The target is a DUF6285 domain-containing protein from Actinomycetota: MQYRPDADELLDAVADLLERQVIAAVPPHLQHQVRVAANLCRILQREAQLGTTNDDAERHRLAALLGHDGSLLELRAELAARLDDPAPLDAVTDRAVRDALLATVRADLAIAKPGYDATAGTP

The starting binder is a 65-residue minibinder: RRRRRRRLSRRRRRRLYRAILLFFVNAERLSYPTRIAAIAVYLEVLNNDLDPEEVYEDVFREIFT

A model of the two together, with the target as the first chain:
């Protein structure tokens, strides 16, 4: 087994430096840019931590909807093609699709903007 | 103030679900700010059965302010 700092450890160190030291040390007109950079590091850190798990969970949800396994990209494309069919979805299938998509959207949002769901619906 | 938003018809919900799936198929080609905004819009419209175009600017402001 090979040990080395992984991406989330490296990104944590960079974001921590930006947040704890650099923001306070730069002129005010640069503070926003430093906050953006730190936030991008935090997004990438969460993607490194959660991305594979989220992809696997989505693949399993889509496989269950479609009744067979496949790659995530194939399952996404297949469901999209099925939804292009003008035949109406019954209420049970509509709800199952909605719930599967919502779970994926929430998982991605936990990477991109954690805590957004707690403020959902605010103008 | 915006008008009260109406729930999507069954046909428009199918288009929404399809758009979300196609977004995920192509998301790797988008910048992170664009992906974040789209994901947040889809959360709002799925939770509330809304049209993405009716909520887009409000969600964008929430995310980036």
């Amino acid at each position: 087994m090979q040990y080395r700092p992984d991406a989330d450890e490296l990104l944590d160190a960079v974001a921590d430096l930006l947040e704890r030291q650099v923001i306070a040390a730069v002129p005010p007109h640069l503070q926003h840019q430093v906050r953006v950079a730190a936030n991008l590091c935090r997004i990438l850190q969460r993607e490194a931590q959660l991305g594979t798990t989220n992809d696997d969970a989505e693949r399993h949800r889509l496989a269950a909807l479609l009744g067979h396994d496949g790659s995530l990209l194939e399952l996404r494309a297949e469901l999209a093609a099925r939804l292009d069919d003008p035949a109406p979805l019954d209420a049970v299938t509509d709800r199952a699709v909605r719930d599967a998509l919502l779970a994926t959207v929430r998982a991605d949002l936990a990477i991109a903007k954690p805590g957004y769901d707690a403020t959902a619906g605010t103008p | 103030r915006r008008r009260r938003r109406r729930r999507l018809s069954r046909r428009r919900r199918r288009r929404l679900y399809r758009a979300i799936l196609l977004f995920f198929v192509n998301a790797e080609r988008l910048s992170y700010p664009t992906r974040i905004a789209a994901i947040a819009v889809y959360l709002e419209v799925l939770n509330n059965d809304l049209d993405p175009e009716e909520v887009y600017e409000d969600v964008f402001r929430e995310i980036f302010t």

The site is largely helical. Binder helix 1 lies along target residues L73 to D108, including a loop around D85, while helices 2 and 3 meet the target around Y116. All structures and binding changes are computational predictions, not observations. Replacements are made in the binder, each set on the best design so far, called the parent.

The binder is altered by L21K+Y42G+E44L. Its predicted grip on the target is greatly loosened. In the parent, L21 of helix 1 rests against target R76, L79, A80 and L101, while in helix 2, Y42 touches target V105 and E44 hydrogen-bonds to target Y116. The variant cannot be placed reliably. Burying a lysine in a mostly nonpolar pocket is a plausible cause, but the three effects cannot be separated.

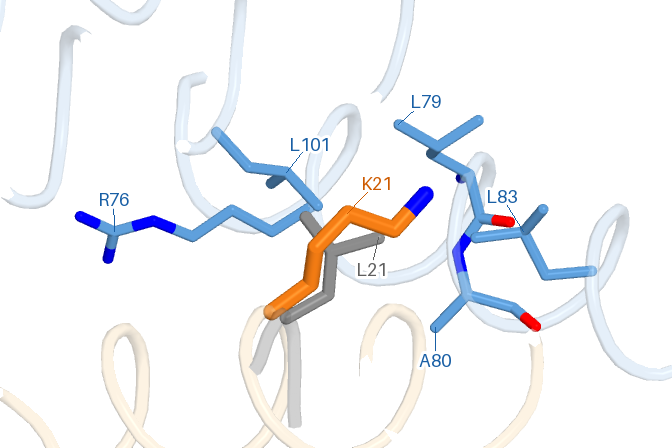
L21K near target R76, L79, A80 and L101, with the variant overlaid on the parent's pose (old side chain gray, new orange, target residues blue). Only one of the repeated predictions is pictured each time, with dashes for its possible hydrogen bonds; the discussion ignores those that don't recur across predictions.

As far as binding the target goes, L43H is predicted to be beneficial. This helix 2 position keeps its contacts with target V105, L109 and D117 but loses Y116. Histidine may suit a spot that mixes nonpolar residues with an aspartate, although no new hydrogen bond from it confirms this. The design becomes the parent.

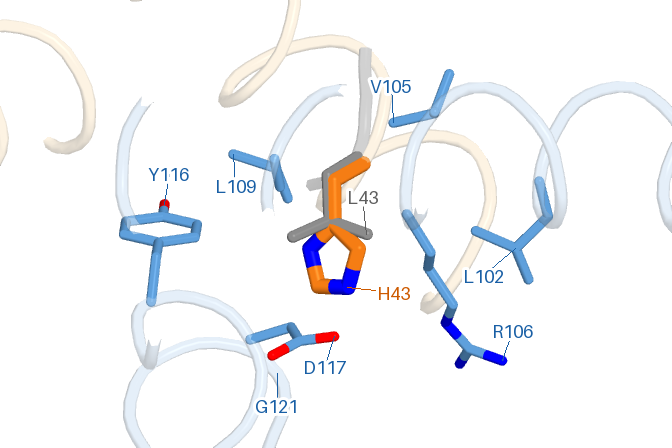
L43H with target V105, L109, Y116 and D117.

D49G is classified as affinity-enhancing in the prediction. Neither side chain at this loop position holds a lasting contact with the target, though nearby binder N47 gains one with target L102. Glycine may let the loop settle more easily, but the contacts offer little explanation. D49G is carried forward.

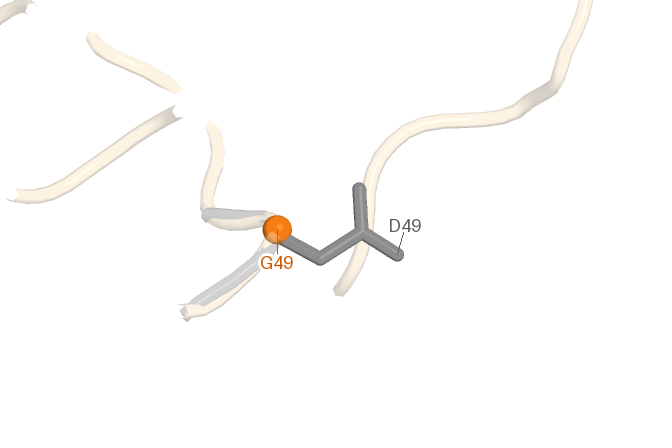
D49G, with no target residue near enough to draw.

With F24Q, the binder's modelled grip is much weaker. F24, in helix 1, lies against target R76 and T104 and hydrogen-bonds to R76 through its backbone. Glutamine retains only the packing against R76, and binder I20 loses target L101. A smaller, neutral polar side chain apparently fills this space poorly.

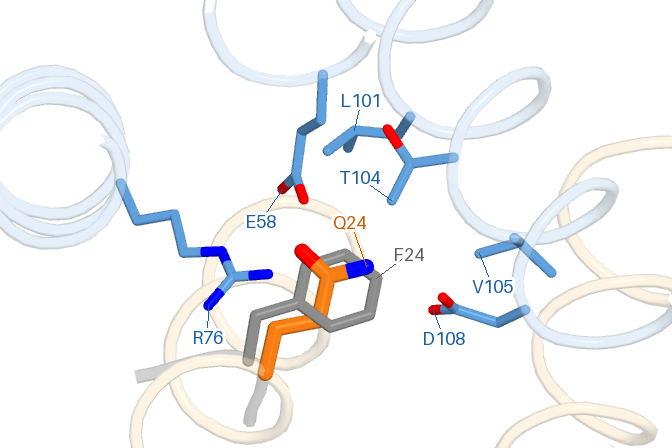
F24Q with target R76, T104, V105 and D108.

For predicted binding, Y42E+I63F is detrimental. E42 makes a contact with target V105, which the tyrosine only grazes. In helix 3, F63 still lies against target K113 and Y116, but the backbone hydrogen bond to K113 is gone. That loss, or an acid beside a valine, could account for the decline.

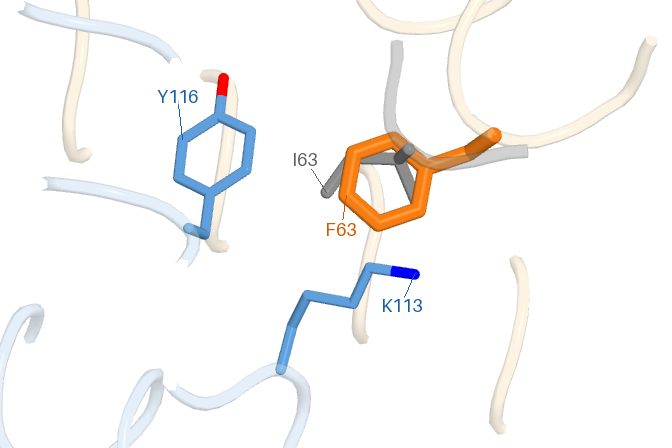
I63F with target K113 and Y116.

The prediction classes V25I+E62R as affinity-enhancing. The larger isoleucine in helix 1 keeps target L73 and R76 and also reaches A77. In helix 3, arginine preserves the glutamate's packing on target Y116 and donates a hydrogen bond to its backbone, which a charged glutamate side chain cannot do. Either may contribute, and both pass into the parent.

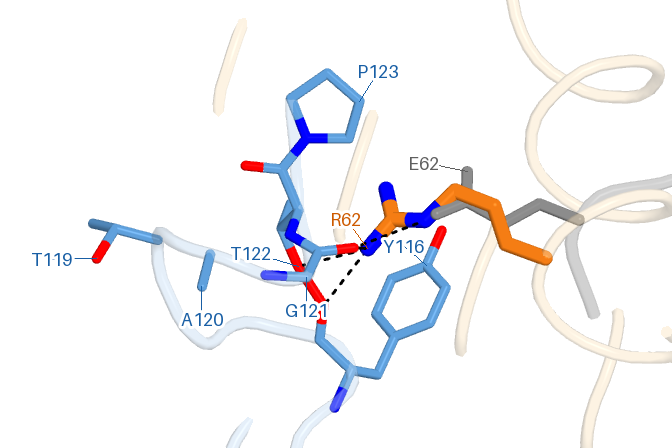
E62R with target Y116, T119 and A120.

Helix 2 is altered by Y32W+E44D+N47V, and the computed grip is tightened. Y32 touches only target I43, whereas the broader tryptophan spans target L40, I43 and A112. D44 keeps the hydrogen bond to target Y116 and also packs against it. V47 exchanges a hydrogen bond to target R106 for nonpolar contact with L102. Wider hydrophobic coverage probably helps, though no single replacement can be credited. All three are retained.

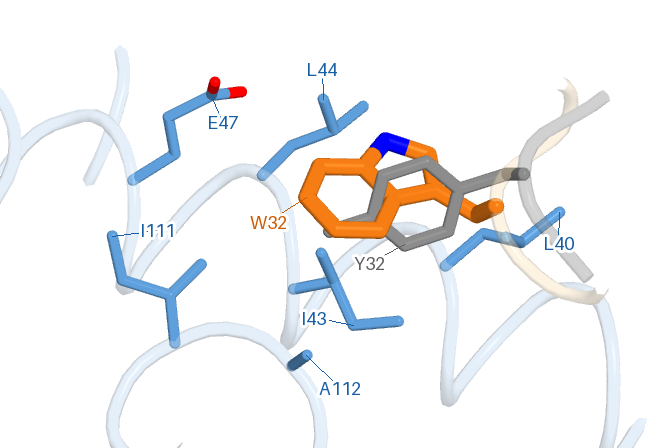
Y32W with target L40, I43 and A112.

R10Q+R11K+R62Y is expected to be detrimental to binding. Near the start of helix 1, Q10 preserves a hydrogen bond to the backbone of target L89 and adds packing on P88 and L89, but K11 loses the arginine's hold on target P86. Y62 gives up the hydrogen bonds to target Y116 and T119 and the packing on Y116 and A120. The lost arginine contacts seem to outweigh the gain.

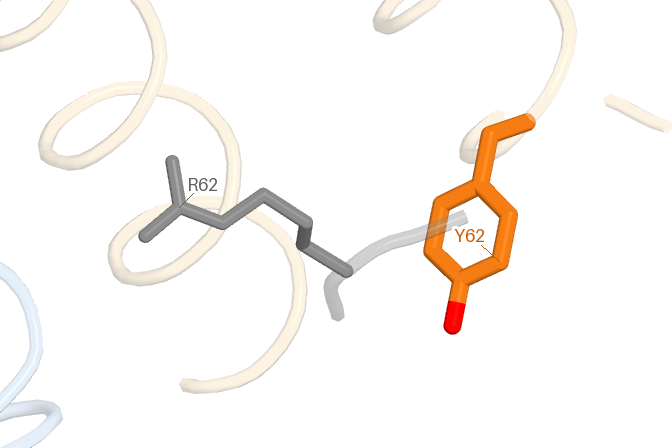
R62Y, with the parent overlaid on the new pose and no target residue near enough to draw.

S9T+F24K is classified as affinity-neutral by the model. Loop position 9 has no persistent target contact before or after. K24 loses target V105 and brings a positive charge near target R76, but it keeps the backbone hydrogen bond, packs on R76 and T104, and forms a salt bridge with target D108. Its long stem and charge pairing may supply what glutamine does not. The parent is unchanged.

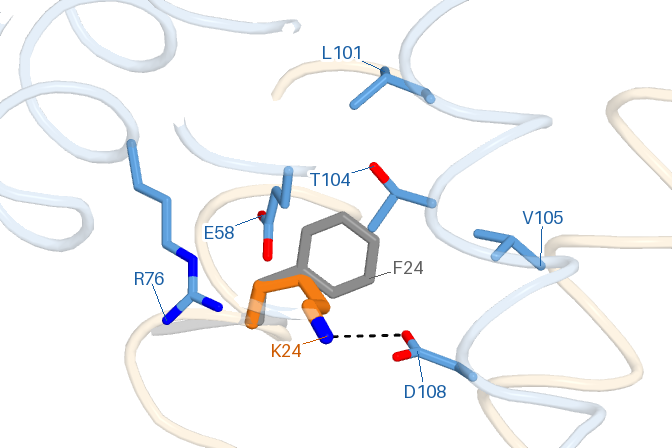
F24K with target R76, T104, V105 and D108.

The binder is altered by I20V+F24K, and its predicted grip stays about as it was. The smaller valine in helix 1 still reaches target L101, and K24 again pairs with target D108. Position 20 appears to tolerate losing a methyl group.

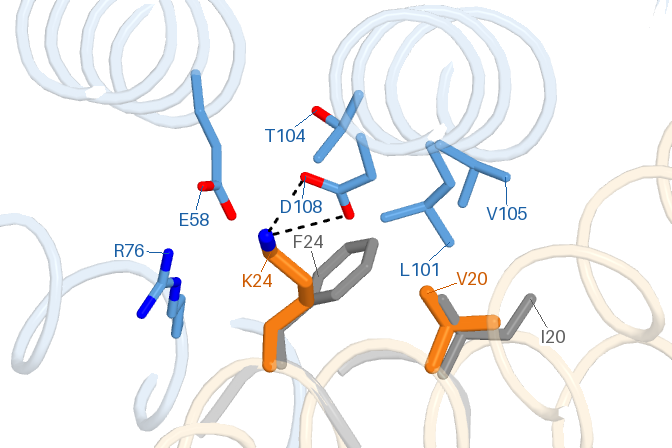
F24K and I20V with target R76, L101, T104 and D108.

As far as modelled binding goes, S9T+F24K+V59A is neutral. T9 and K24 behave as before. Position 59, in helix 3, only brushes target Y116 as either valine or alanine, so there is probably little to lose.

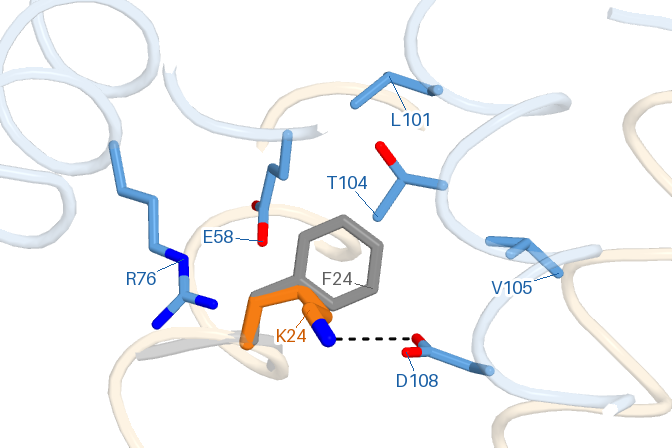
F24K with target R76, T104 and D108.

L22I+F24K falls in the affinity-neutral class of predictions. Both leucine and isoleucine at this helix 1 position make only marginal contact with target A80, and K24 repeats its trade of target V105 for D108. None of the F24K designs displaces the parent.

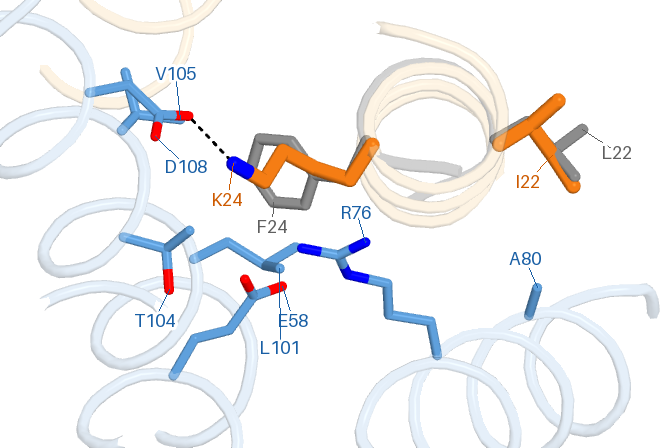
F24K and L22I with target R76, A80, T104 and D108.

With R13Y+D44N+I63M, the computed grip is sharply loosened. Y13, in helix 1, loses the arginine's salt bridge to target D94 and finds no other partner. N44 keeps the hydrogen bond to target Y116 but not the packing, and M63 loses the backbone hydrogen bond to target K113. Binder R62 also sheds its bonds to target T119 and the Y116 backbone. Losses at both ends of the interface may add up.

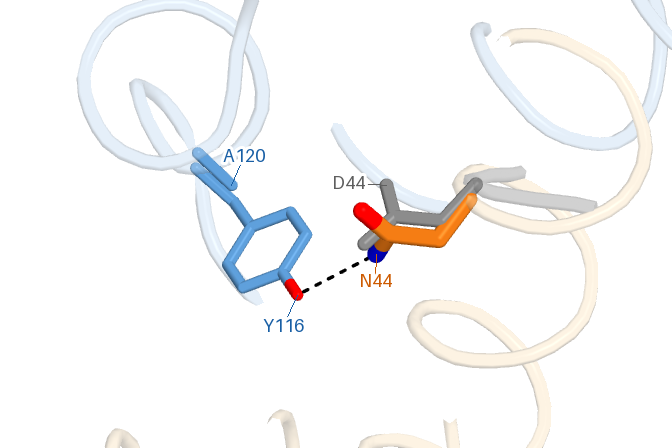
D44N with target Y116 and A120.

For binding, R62A is predicted to be detrimental. Alanine is too short to make any of the arginine's contacts with target Y116, T119 and A120, and binder H43 also loses target Y116. This single replacement supports a real contribution from R62 in the model, consistent with the earlier designs at this position.

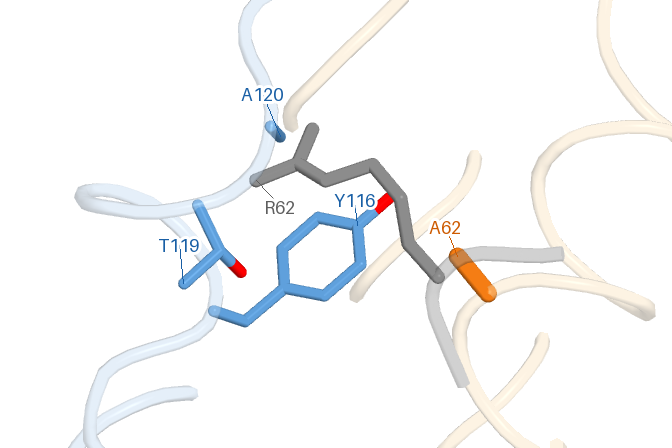
R62A with target Y116, T119 and A120.

The model classes A40L as affinity-reducing. In helix 2, A40 sits against target Y116, and leucine keeps that contact while adding target K113. Farther away, binder R14 rearranges, losing target L89 and its bond to the R82 backbone while gaining one to the D85 backbone. The bulkier side chain may shift a closely fitted binder, though the local contacts alone do not explain the decline.

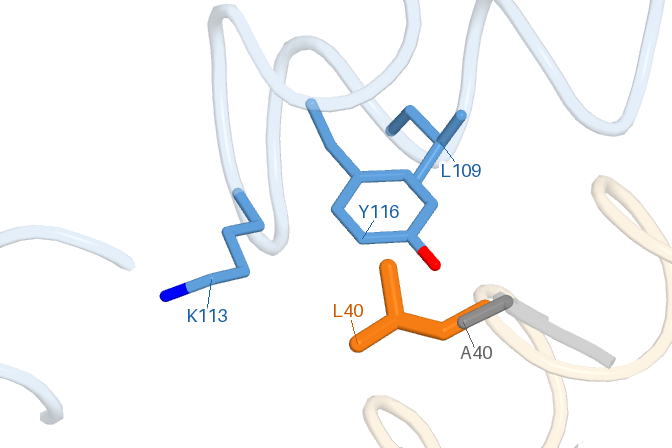
A40L with target L109, K113 and Y116.

Helix 1 is altered by R14Y+F24Y, and the predicted grip is greatly weakened. R14 hydrogen-bonds to the backbone of target R82, L83 and A87. Y14 bonds instead to target D94 and the L89 backbone, while binder Y17 loses its own bond to D94. Y24 exchanges target V105 for a hydrogen bond to D108. One hydroxyl cannot replace arginine's several donors, so position 14 is the likelier cause, although it is not tested alone.

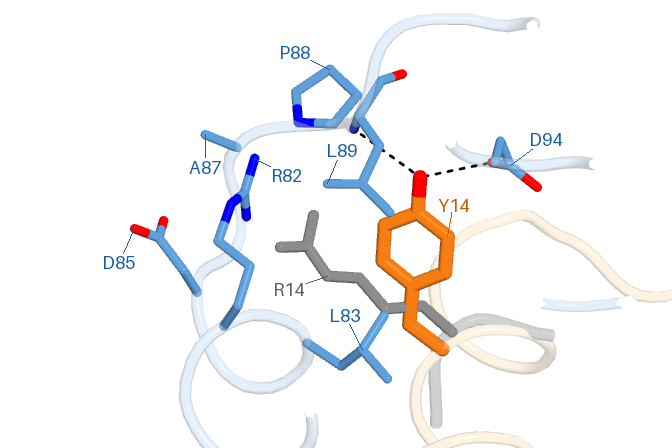
R14Y with target R82, L83, A87, L89 and D94.

The best design carries V25I+Y32W+L43H+E44D+N47V+D49G+E62R. It has a confidently modelled interface and is predicted to bind far better than the start. Its sequence is: RRRRRRRLSRRRRRRLYRAILLFFINAERLSWPTRIAAIAVYHDVLVNGLDPEEVYEDVFRRIFT

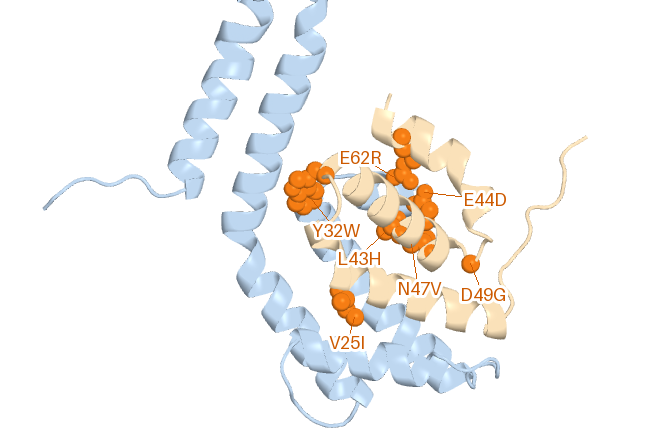
The final complex, with the target pale blue, the binder pale orange and side chains that differ from the start as orange spheres.

Against this target, the predictions favor a nonpolar core flanked by hydrogen-bond donors. On binder helix 1, Y17, I20, L21, F24 and I25 cover the target surface from L73 to V105. Position 24 accepts phenylalanine, or a lysine that reaches target D108, but fares badly as glutamine. Binder R13 and R18 pair with target D94 and D84, while R14 holds the target backbone at R82, L83 and A87.

On helices 2 and 3, the favored residues are histidine at 43, a small side chain at 40 and arginine at 62, all around target Y116, with glycine at loop position 49. Tryptophan at 32, aspartate at 44 and valine at 47 are supported as a group. The clearest things to avoid are glutamine at 24, leucine at 40 and alanine at 62. Evidence from combined replacements also argues, less firmly, against a charge at 21, tyrosine at 13, 14 or 62, and changes at 63 that cost the backbone bond to target K113.